# Swaps in a nanobody directed at the A-factor receptor protein

The target was the A-factor receptor protein of Streptomyces, a transcriptional repressor that responds to a small signalling molecule.

Target sequence: MVRQERAARTRRSLIRAAAETFAEVGFVPASLTVISKRAGVSNGALHFHFANKGVLAEAVEAEAAETVRRLTESARARQGDSLQAVVDATHELMAALAQDVVVRGGFGLAGDIARRAVSPLHKEWQRWVEDSLCRAESSGALARGVPWTVAARVIVAATTGFEVLGGRDASWLSRQNITRSWELLLPLLADRRDLGTLLCAGSRPPAAAPEPSLVPEPELTPAPASAPEQAWGTFGH

The site consisted of a helical stretch and the following loop, toward the protein's C-terminal end. The binder was a 113-residue nanobody (VHH). Every structure and outcome described here came from a model's prediction, and none from an experiment.

Starting sequence: EVQLVESGGGVVQPGGSLRLSCVASRIIFSSYQMAWYRQTPGNQRDWLATIFALNLAFYADSVKGRFTVSRDNAKNTVYLQMNSLRPEDTALYYCRDQSNDYWGQGTLVTVSS

Co-folded model of the target and the binder:
């Protein structure tokens, strides 16, 4: 094993363990000793990578922010100034919250009373949504008379609500829930000429093969995949 | 796997009516967005109508007032009622599950004397 690859793996393990711990107990109660145990590394290895808990929280936030930047940039690149970019980004964000503990932990820090004043994620998401709706208005994609500022506020509030509720019940993050929400909202927001072509379920990535849904739908069997979503109730202790 | 099967196409005179049906082979729990499209040879598929949750329906300007989309979730079926048909409505008509991006094979509608 190359020494650089081992160090990178240790760093990733620490960030994941930290994200999980911050999400469970919050920033202030979180212990570096508990985090190092969870990562399966010594306190010395932790301190080699991170000087203190604040630096470790910044690393969690930075990785989460990079994921959000990638998904929003990808959605914009595929869809330009259309409302489809916003729809796609909301689906991808909820999927990332469901599937990536670092994203979940970073957003947990953004809502934590000790961190929210300095944590960037809610503000970065809000800014991206605002910019996207301002662009949609300018390009004629919004329904006439819809203020882009009000639309952005509703979308940001709804996605933040889904994030918070998703910590206790992962069905709030499901593709199905986000799709149903857009089916109610898009008719109010979108130019009538676009309603026939906008995909409330999001556009699928071209490289992804159709696969059995991993969302917490009623699998035909007692598929315990739903148990981890129900165990999300420990998220945000 | 979901299959969509359209039926009800045929030959009709101008001013006539047809009702198209689209039956899904399985219950689609997440599908709230069903649509009808049509295609003439050498052209792209044109959007005609979409039906959302609670039977909210939206139409292309070319068919608004003449066509009505509806759904019967108990039968896994979406309908397109086409009234006041014109020769330019002659096309292959497709049903689409837009929520999951499935297409039917199409049913032919011919409007001619």
């Amino acid at each position: 094993m190359v020494r650089q690859e081992r160090a990178a793996r240790t760093r990733r393990s620490l960030i994941r363990a930290a994200a999980e711990t911050f999400a469970e107990v919050g920033f202030v109660p979180a212990s570096l000793t508990v985090i190092s145990k969870r990562a399966g590394v010594s306190n010395g290895a932790l301190h080699f990578h991170f000087a203190n808990k604040g630096v470790l929280a910044e690393a969690v936030e930075a990785e989460a922010a990079e994921t959000v930047r990638r998904l929003t940039e990808s959605a914009r690149a595929r869809q330009g100034d259309s409302l489809q970019a916003v729809v796609d980004a909301t689906h991808e964000l909820m999927a990332a919250l469901a599937q990536d503990v670092v994203v979940r932990g970073g957003f947990g820090l953004a809502g934590d009373i000790a961190r929210r004043a300095v944590s960037p994620l809610h503000k970065e998401w809000q800014r991206w949504v605002e910019d996207s709706l301002c662009r949609a208005e300018s390009s004629g994609a919004l329904a006439r008379g819809v203020p882009w500022t009000v639309a952005a506020r509703v979308i940001v509030a709804a996605t933040t609500g889904f994030e918070v509720l998703g910590g206790r019940d992962a069905s709030w993050l499901s593709r199905q829930n986000i799709t149903r929400s857009w089916e109610l909202l898009l008719p109010l927001l979108a130019d009538r000429r676009d309603l026939g072509t906008l995909l409330c379920a999001g556009s699928r990535p071209p490289a992804a093969a159709p696969e059995p849904s991993l969302v917490p739908e009623p699998e035909l069997t007692p598929a315990p995949a739903s148990a981890p979503e129900q165990a999300w109730g420990t998220f945000g202790h | 796997e979901v299959q969509l099967v359209e039926s009800g196409g045929g030959v009709v005179q101008p001013g006539g009516s047809l009702r198209l049906s689209c039956v899904a082979s399985r219950i689609i729990f997440s599908s709230y967005q069903m649509a009808w499209y049509r295609q003439t040879p050498g052209n792209q598929r044109d959007w005609l109508a979409t039906i959302f949750a609670l039977n909210l329906a939206f139409y292309a300007d070319s068919v608004k007032g003449r066509f009505t989309v509806s759904r019967d979730n108990a039968k896994n079926t979406v309908y397109l009622q086409m009234n006041s048909l014109r020769p330019e409505d002659t096309a292959l008509y497709y049903c689409r599950d837009q929520s999951n991006d499935y297409w039917g094979q199409g049913t032919l509608v011919t409007v001619s004397s």

Numbering is sequential along each chain and follows no antibody scheme. All target residues mentioned are numbered 175 or higher.

At the start, the binder's Y32 hydrogen-bonded to target R180 and lay against R180 and E183, while F52 rested on E183 and P187, and F58 on P187 and L195. Along the target loop, binder Q33 hydrogen-bonded to the backbone of L198 and C200, and W47 touched G196. Binder Q98 bonded to the G196 backbone and leaned on L199. Target R192 formed a salt bridge with framework D61 but also sat near the like charge of K64.

Each design was built from the best sequence up to that point, called the parent sequence, and compared with it.

## Design 1: S30G and Y32F

The S30G/Y32F variant came out about level in predicted affinity. In CDR1, position 30 had no stable target contact as either serine or glycine. Removing the hydroxyl at 32 cost the hydrogen bond to R180, and in a shifted pose the ring lay against target R175, Q176, T179 and A201.

Binder T50 and L54 gained packing on G196 and E183 respectively, while F52 left P187 and the D61 salt bridge broke. These changes may have offset each other. Neither swap was kept.

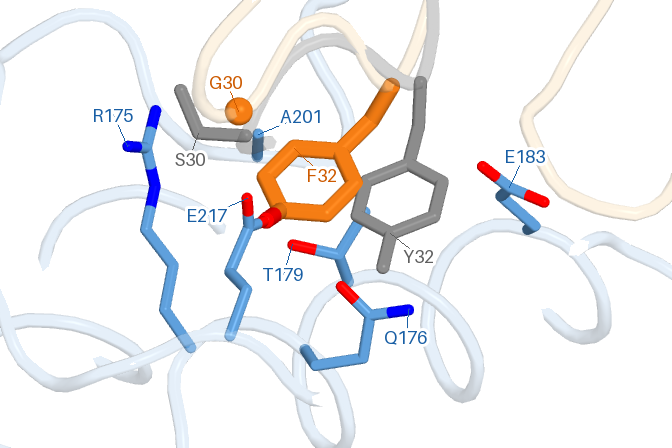
Y32F and S30G with target R175, Q176, T179 and A201, the old binder overlaid on the new pose, showing old side chains in gray, new ones in orange and target residues in blue. In every panel, a dashed line is a polar contact in that particular model; the text goes by what most predictions agree on, which may be fewer bonds.

## Design 2: F52E and S99G

The F52E/S99G variant's affinity was estimated to be far lower than that of the parent sequence. F52 in CDR2 had covered target E183 and P187, and S99 in CDR3 had grazed R175 and A201. The variant could not be placed reliably. A carboxylate beside E183 would plausibly be repelled, though glycine may also have loosened CDR3. The pair was dropped.

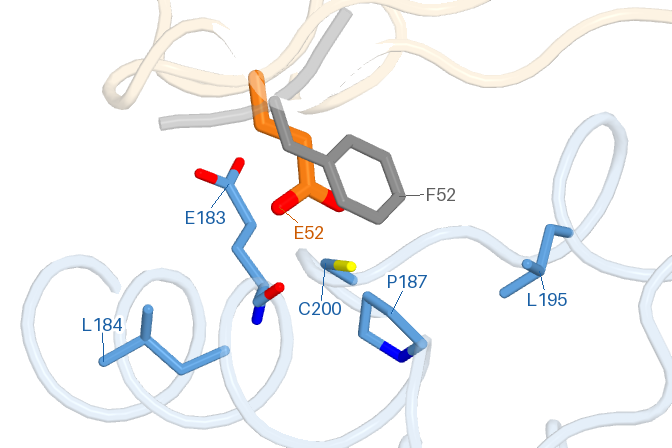
F52E overlaid on the parent's pose, with target E183, L184, P187, L195 and C200.

## Design 3: S30D and S99A

Versus the parent sequence, S30D/S99A was predicted to bind about equally well. Aspartate at 30 found no lasting partner, and A99 brushed target R175 and A201 as serine had. The pose shifted, and binder Q98 gained a hydrogen bond to the L198 backbone. Neither swapped side chain appeared to contribute much, and the starting sequence remained the parent.

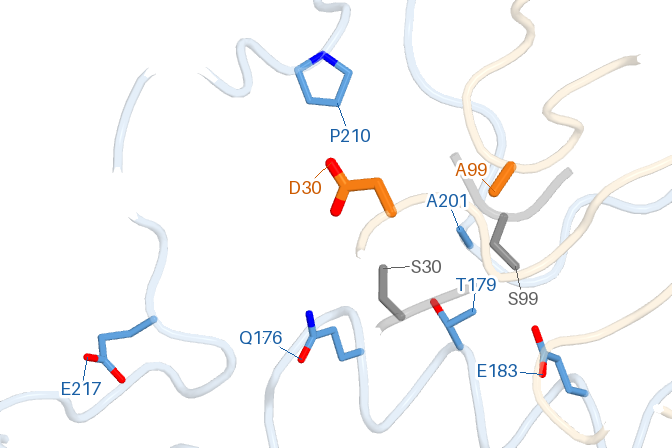
S99A and S30D, with target Q176, T179, E183 and A201.

## Design 4: S30Y and Q33F

The S30Y/Q33F variant showed a large loss in predicted affinity. Of these CDR1 residues, S30 had been free of the target, whereas Q33 had bonded to the backbone of L198 and C200. No dependable pose emerged. Phenylalanine cannot replace an amide's hydrogen bonds, which made Q33F the likelier cause, although it was not tested alone. Both swaps were discarded.

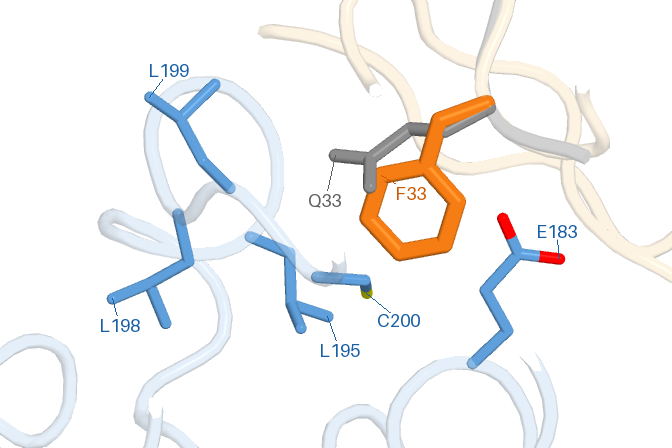
Q33F superimposed on the parent's pose, with target L198, L199 and C200.

## Design 5: R96W and N100M

Affinity with R96W and N100M was estimated to be lower than the parent's. Neither CDR3 residue had held a steady target contact, and the variant's placement was uncertain, so the contacts did not explain the loss. The hydrophobic replacements might have altered the loop's own shape. The parent sequence stood.

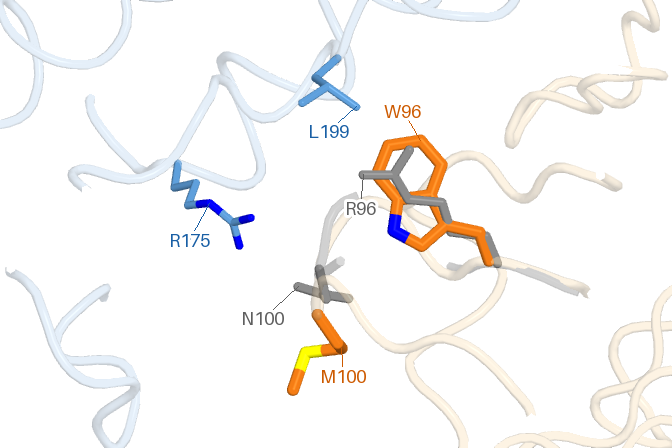
R96W and N100M overlaid on the parent's pose, with target R175 and L199.

## Design 6: S99Q and N100P

Against the parent sequence, S99Q/N100P was expected to bind far worse. Binder S99 had only skimmed target R175 and A201, N100 had no regular partner, and the variant gave no trustworthy pose. With so little direct contact to lose, one possible cause was distortion of CDR3, since proline restricts the backbone and removes its amide hydrogen. Neither swap went forward.

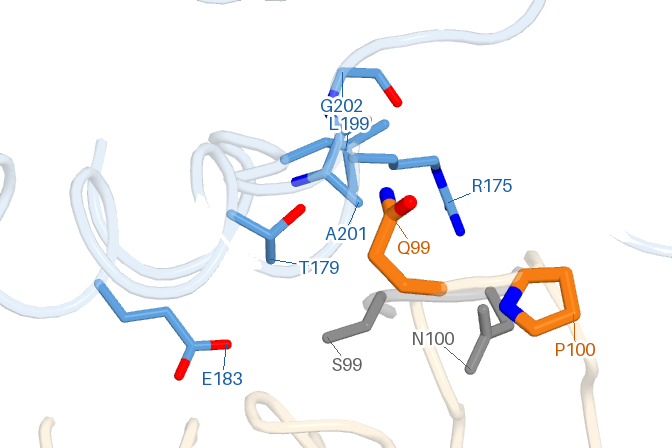
S99Q and N100P placed on the parent's pose, with target R175, T179, L199 and A201.

## Design 7: F52H and L56N

The F52H/L56N variant brought a large gain in predicted affinity. In CDR2, H52 kept the packing on target E183 but gave up P187. Leucine at 56 had made no stable contact, whereas asparagine hydrogen-bonded to the E183 backbone. A smaller polar ring and an amide plausibly suited the surroundings of this acidic residue better than hydrophobic groups did.

As the pose shifted, binder S31 bonded to Q176, W47 reached T197 and T50 met G196. F58 left P187, and target R192 lost both its salt bridge to D61 and its proximity to K64. Both swaps entered the parent sequence.

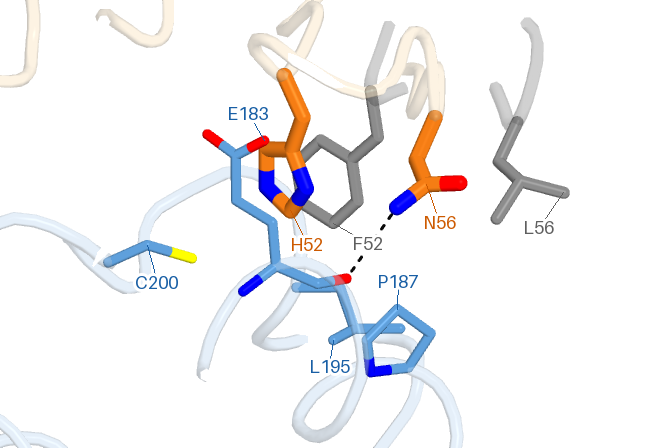
F52H and L56N, with target E183, P187, L195 and C200.

## Design 8: H52F and S99A

The H52F/S99A variant's estimated affinity fell below that of the new parent. In a different pose, the restored F52 contacted target E183, P187 and L195, so broader packing did not ensure a better result. The parent's S99 backbone had bonded to R175, whereas A99 only brushed T179, E183 and A201.

S99A had been tolerated in design 3, which hinted that histidine mattered at 52. However, S99 had lacked its R175 bond then, so either swap could have contributed here. Neither was retained.

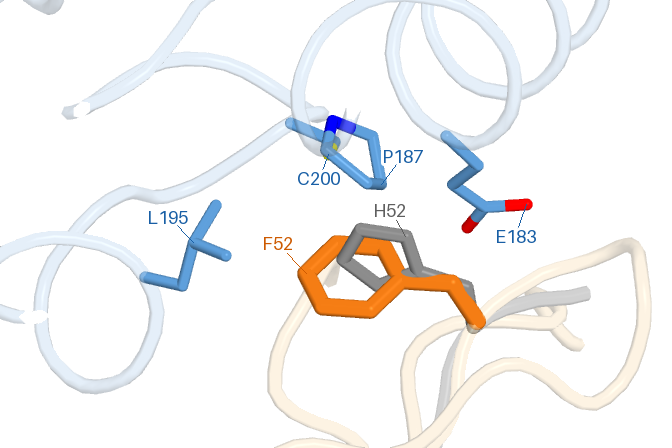
H52F with target E183, P187, L195 and C200, the old binder overlaid on the new pose.

## Design 9: S30E and D101N

Versus the parent sequence, S30E/D101N was predicted to bind better. E30 in CDR1 only grazed target R180, as serine had, and position 101 in CDR3 had no steady contact before or after. The pose shifted, but the contacts offered no clear explanation. Longer-range attraction between E30 and R180 was possible, although aspartate at 30 had brought no evident benefit in design 3. Both swaps were carried forward.

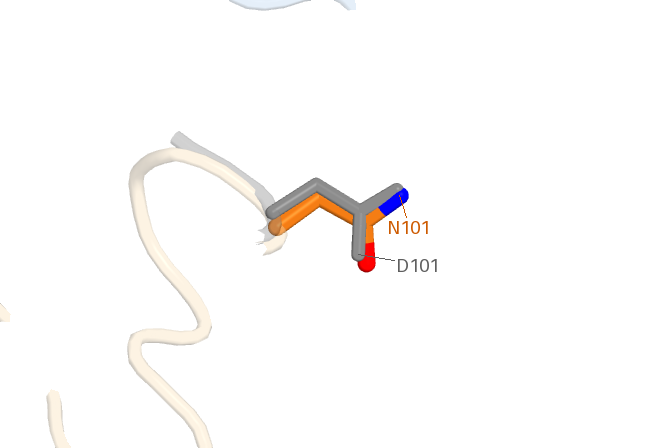
D101N, with no target residue near enough to be drawn.

## Design 10: L54E and N56D

The L54E/N56D variant suffered a large loss in predicted affinity. Binder L54 had nestled against target E183 and L184 and bonded to E183 through its own backbone, while N56 had bonded to the E183 backbone. In the variant's different pose, E54 had no stable contact and D56 formed a salt bridge with R192. The added negative charges probably drove CDR2 away from E183, at a cost the new bridge did not cover. The pair was rejected.

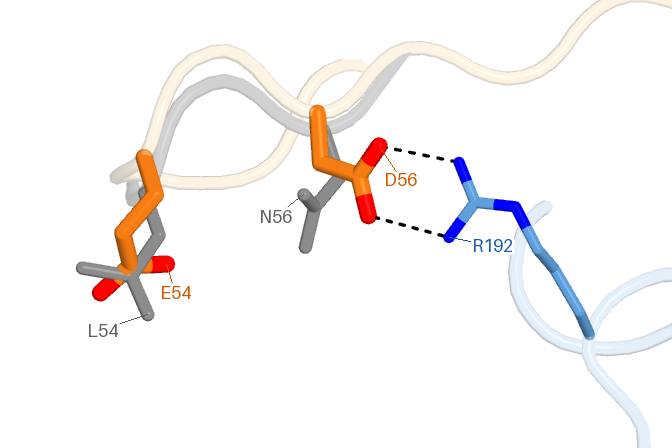
L54E and N56D with target R192, the old binder superimposed on the new pose.

## Design 11: F58W and Q98I

With F58W and Q98I, affinity was estimated to be far below the parent's. F58 in CDR2 had rested on target L195 and G196, and Q98 in CDR3 had bonded to the G196 backbone while touching L199. The variant had no reliable pose. Tryptophan may have been too bulky, and isoleucine's side chain cannot hydrogen-bond, but the effects could not be separated. Both were dropped.

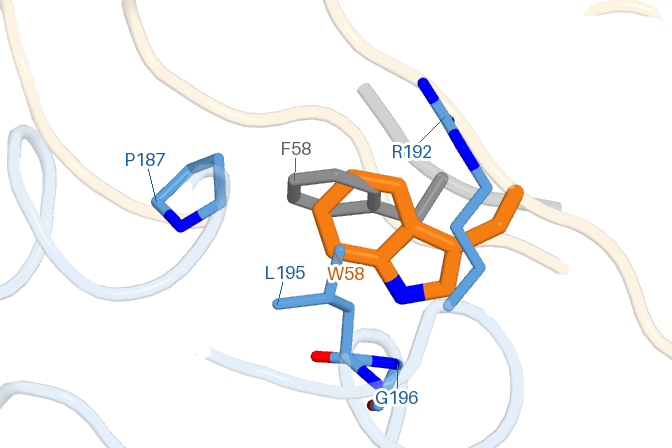
F58W, with target P187, R192, L195 and G196.

## Design 12: N56Y and F58M

Relative to the parent sequence, N56Y/F58M was modelled as binding far worse. These CDR2 swaps removed the amide that had bonded to the target's E183 backbone and the ring that had covered L195 and G196. No convincing placement was found. Tyrosine was perhaps too large to reproduce asparagine's bond, and flexible methionine may have packed less well than a flat ring. The parent was unchanged.

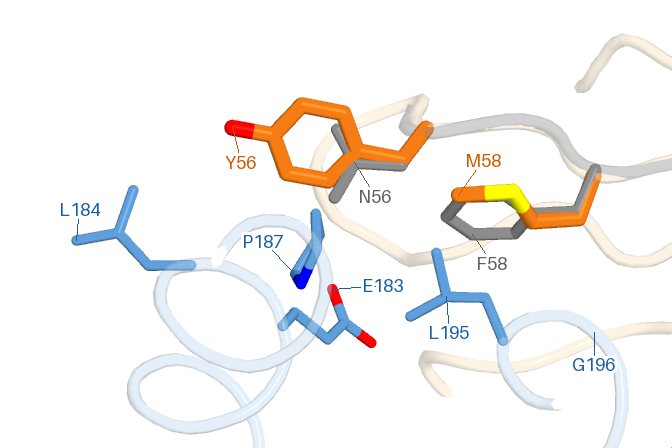
N56Y and F58M overlaid on the parent's pose, with target E183, P187, L195 and G196.

## Design 13: S31N and L54P

The S31N/L54P variant showed a steep drop in predicted affinity. S31 in CDR1 had touched and hydrogen-bonded to target Q176, and L54 in CDR2 had engaged E183 and L184. The new pose was too uncertain to interpret. Proline lacks a backbone amide hydrogen and could have broken the bond to E183, though a cost from the larger residue at 31 was also possible. Neither swap was kept.

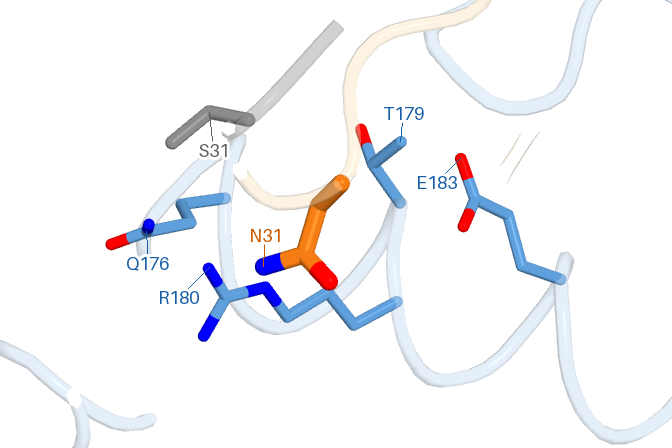
S31N placed on the parent's pose, with target Q176, T179, R180 and E183.

## Design 14: E30P and A53M

The E30P/A53M variant's affinity was estimated to be much lower than the parent's. P30 lost the faint contact with target R180, while M53 in CDR2 preserved alanine's backbone bond to E183. In the shifted pose, binder S31 lost Q176, L54 lost L184, and K64 again approached the positive R192, although Y32 gained packing on Q176 and T179. Either a stiffened CDR1 or extra bulk at 53 could have unseated the neighbouring residues. Both swaps were set aside.

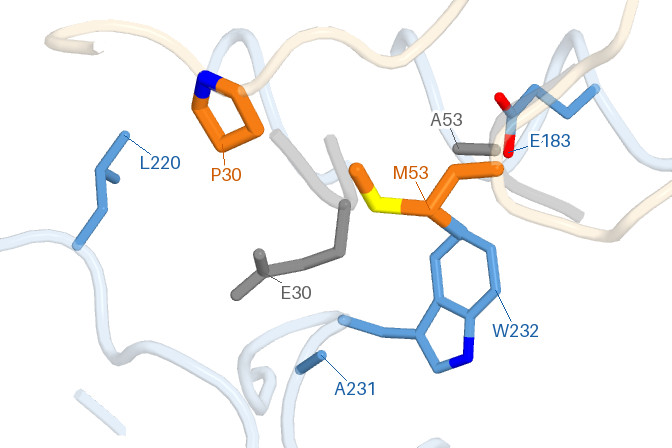
A53M and E30P with target E183, L220, A231 and W232, the old binder overlaid on the new pose.

## Design 15: S31A and A53S

Versus the parent sequence, S31A/A53S was predicted to bind better. With a shift in pose, A31 stayed against target Q176 but lost the hydrogen bond. S53 retained the backbone bond to E183 and also reached it through its hydroxyl. A small donor beside that carboxylate plausibly outweighed the bond lost at 31, though neither swap was isolated. Both were kept.

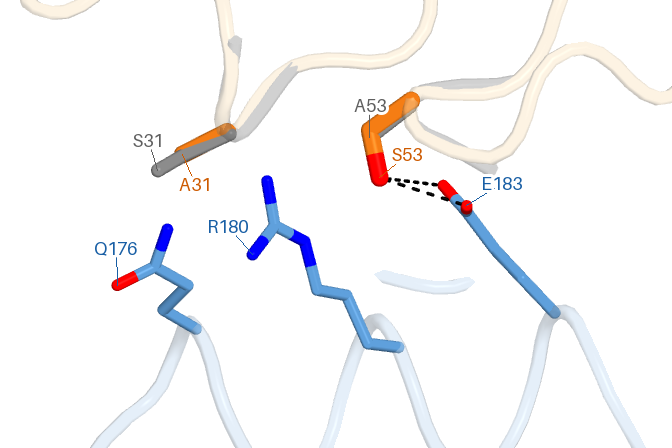
S31A and A53S with target Q176, R180 and E183, the old binder superimposed on the new pose.

## The combined swaps and what the predictions favored

Design 15 was the best overall, carrying S30E, S31A, F52H, A53S, L56N and D101N. Its modelled interface was confident, and it was predicted to bind far better than the start.

Final sequence: EVQLVESGGGVVQPGGSLRLSCVASRIIFEAYQMAWYRQTPGNQRDWLATIHSLNNAFYADSVKGRFTVSRDNAKNTVYLQMNSLRPEDTALYYCRDQSNNYWGQGTLVTVSS

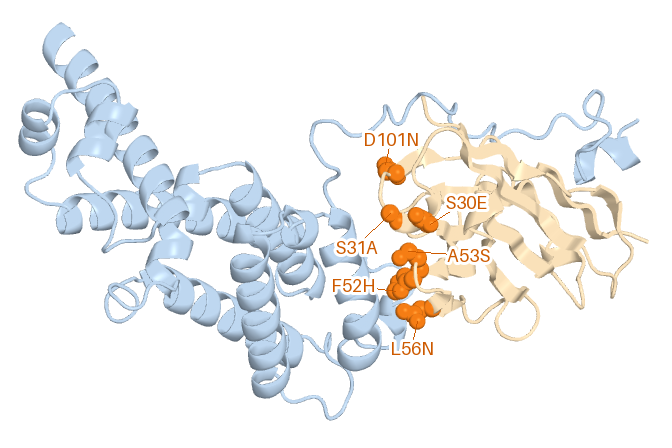
The whole final complex, with the target in pale blue, the binder in pale orange and side chains that differ from the start as orange spheres.

On the target helix, the predictions favored a CDR2 that surrounded E183 with compact, mostly polar residues: histidine packing at 52, serine hydrogen-bonding at 53, and asparagine reaching the target backbone from 56. Leucine at 54 added a backbone bond and hydrophobic contact with L184.

Along the target loop, they favored keeping glutamines at binder positions 33 and 98 to bond with exposed backbone, and phenylalanine at 58 against L195 and G196. Binder W47 and T50 also met this loop but were never varied. At the edges, A31 touched target Q176, S99 and N100 bonded to R175, and Y102 rested on P210. Binder E30 and N101 helped as a pair for unclear reasons, and the D61 salt bridge appeared dispensable.

Because all swaps came in pairs, the warnings for individual positions remained inferences. The predictions disfavored designs with acidic residues at 52, 54 or 56, prolines at 30, 54 or 100, bulky replacements at 53 or 56, or hydrophobic side chains in place of the glutamines at 33 and 98.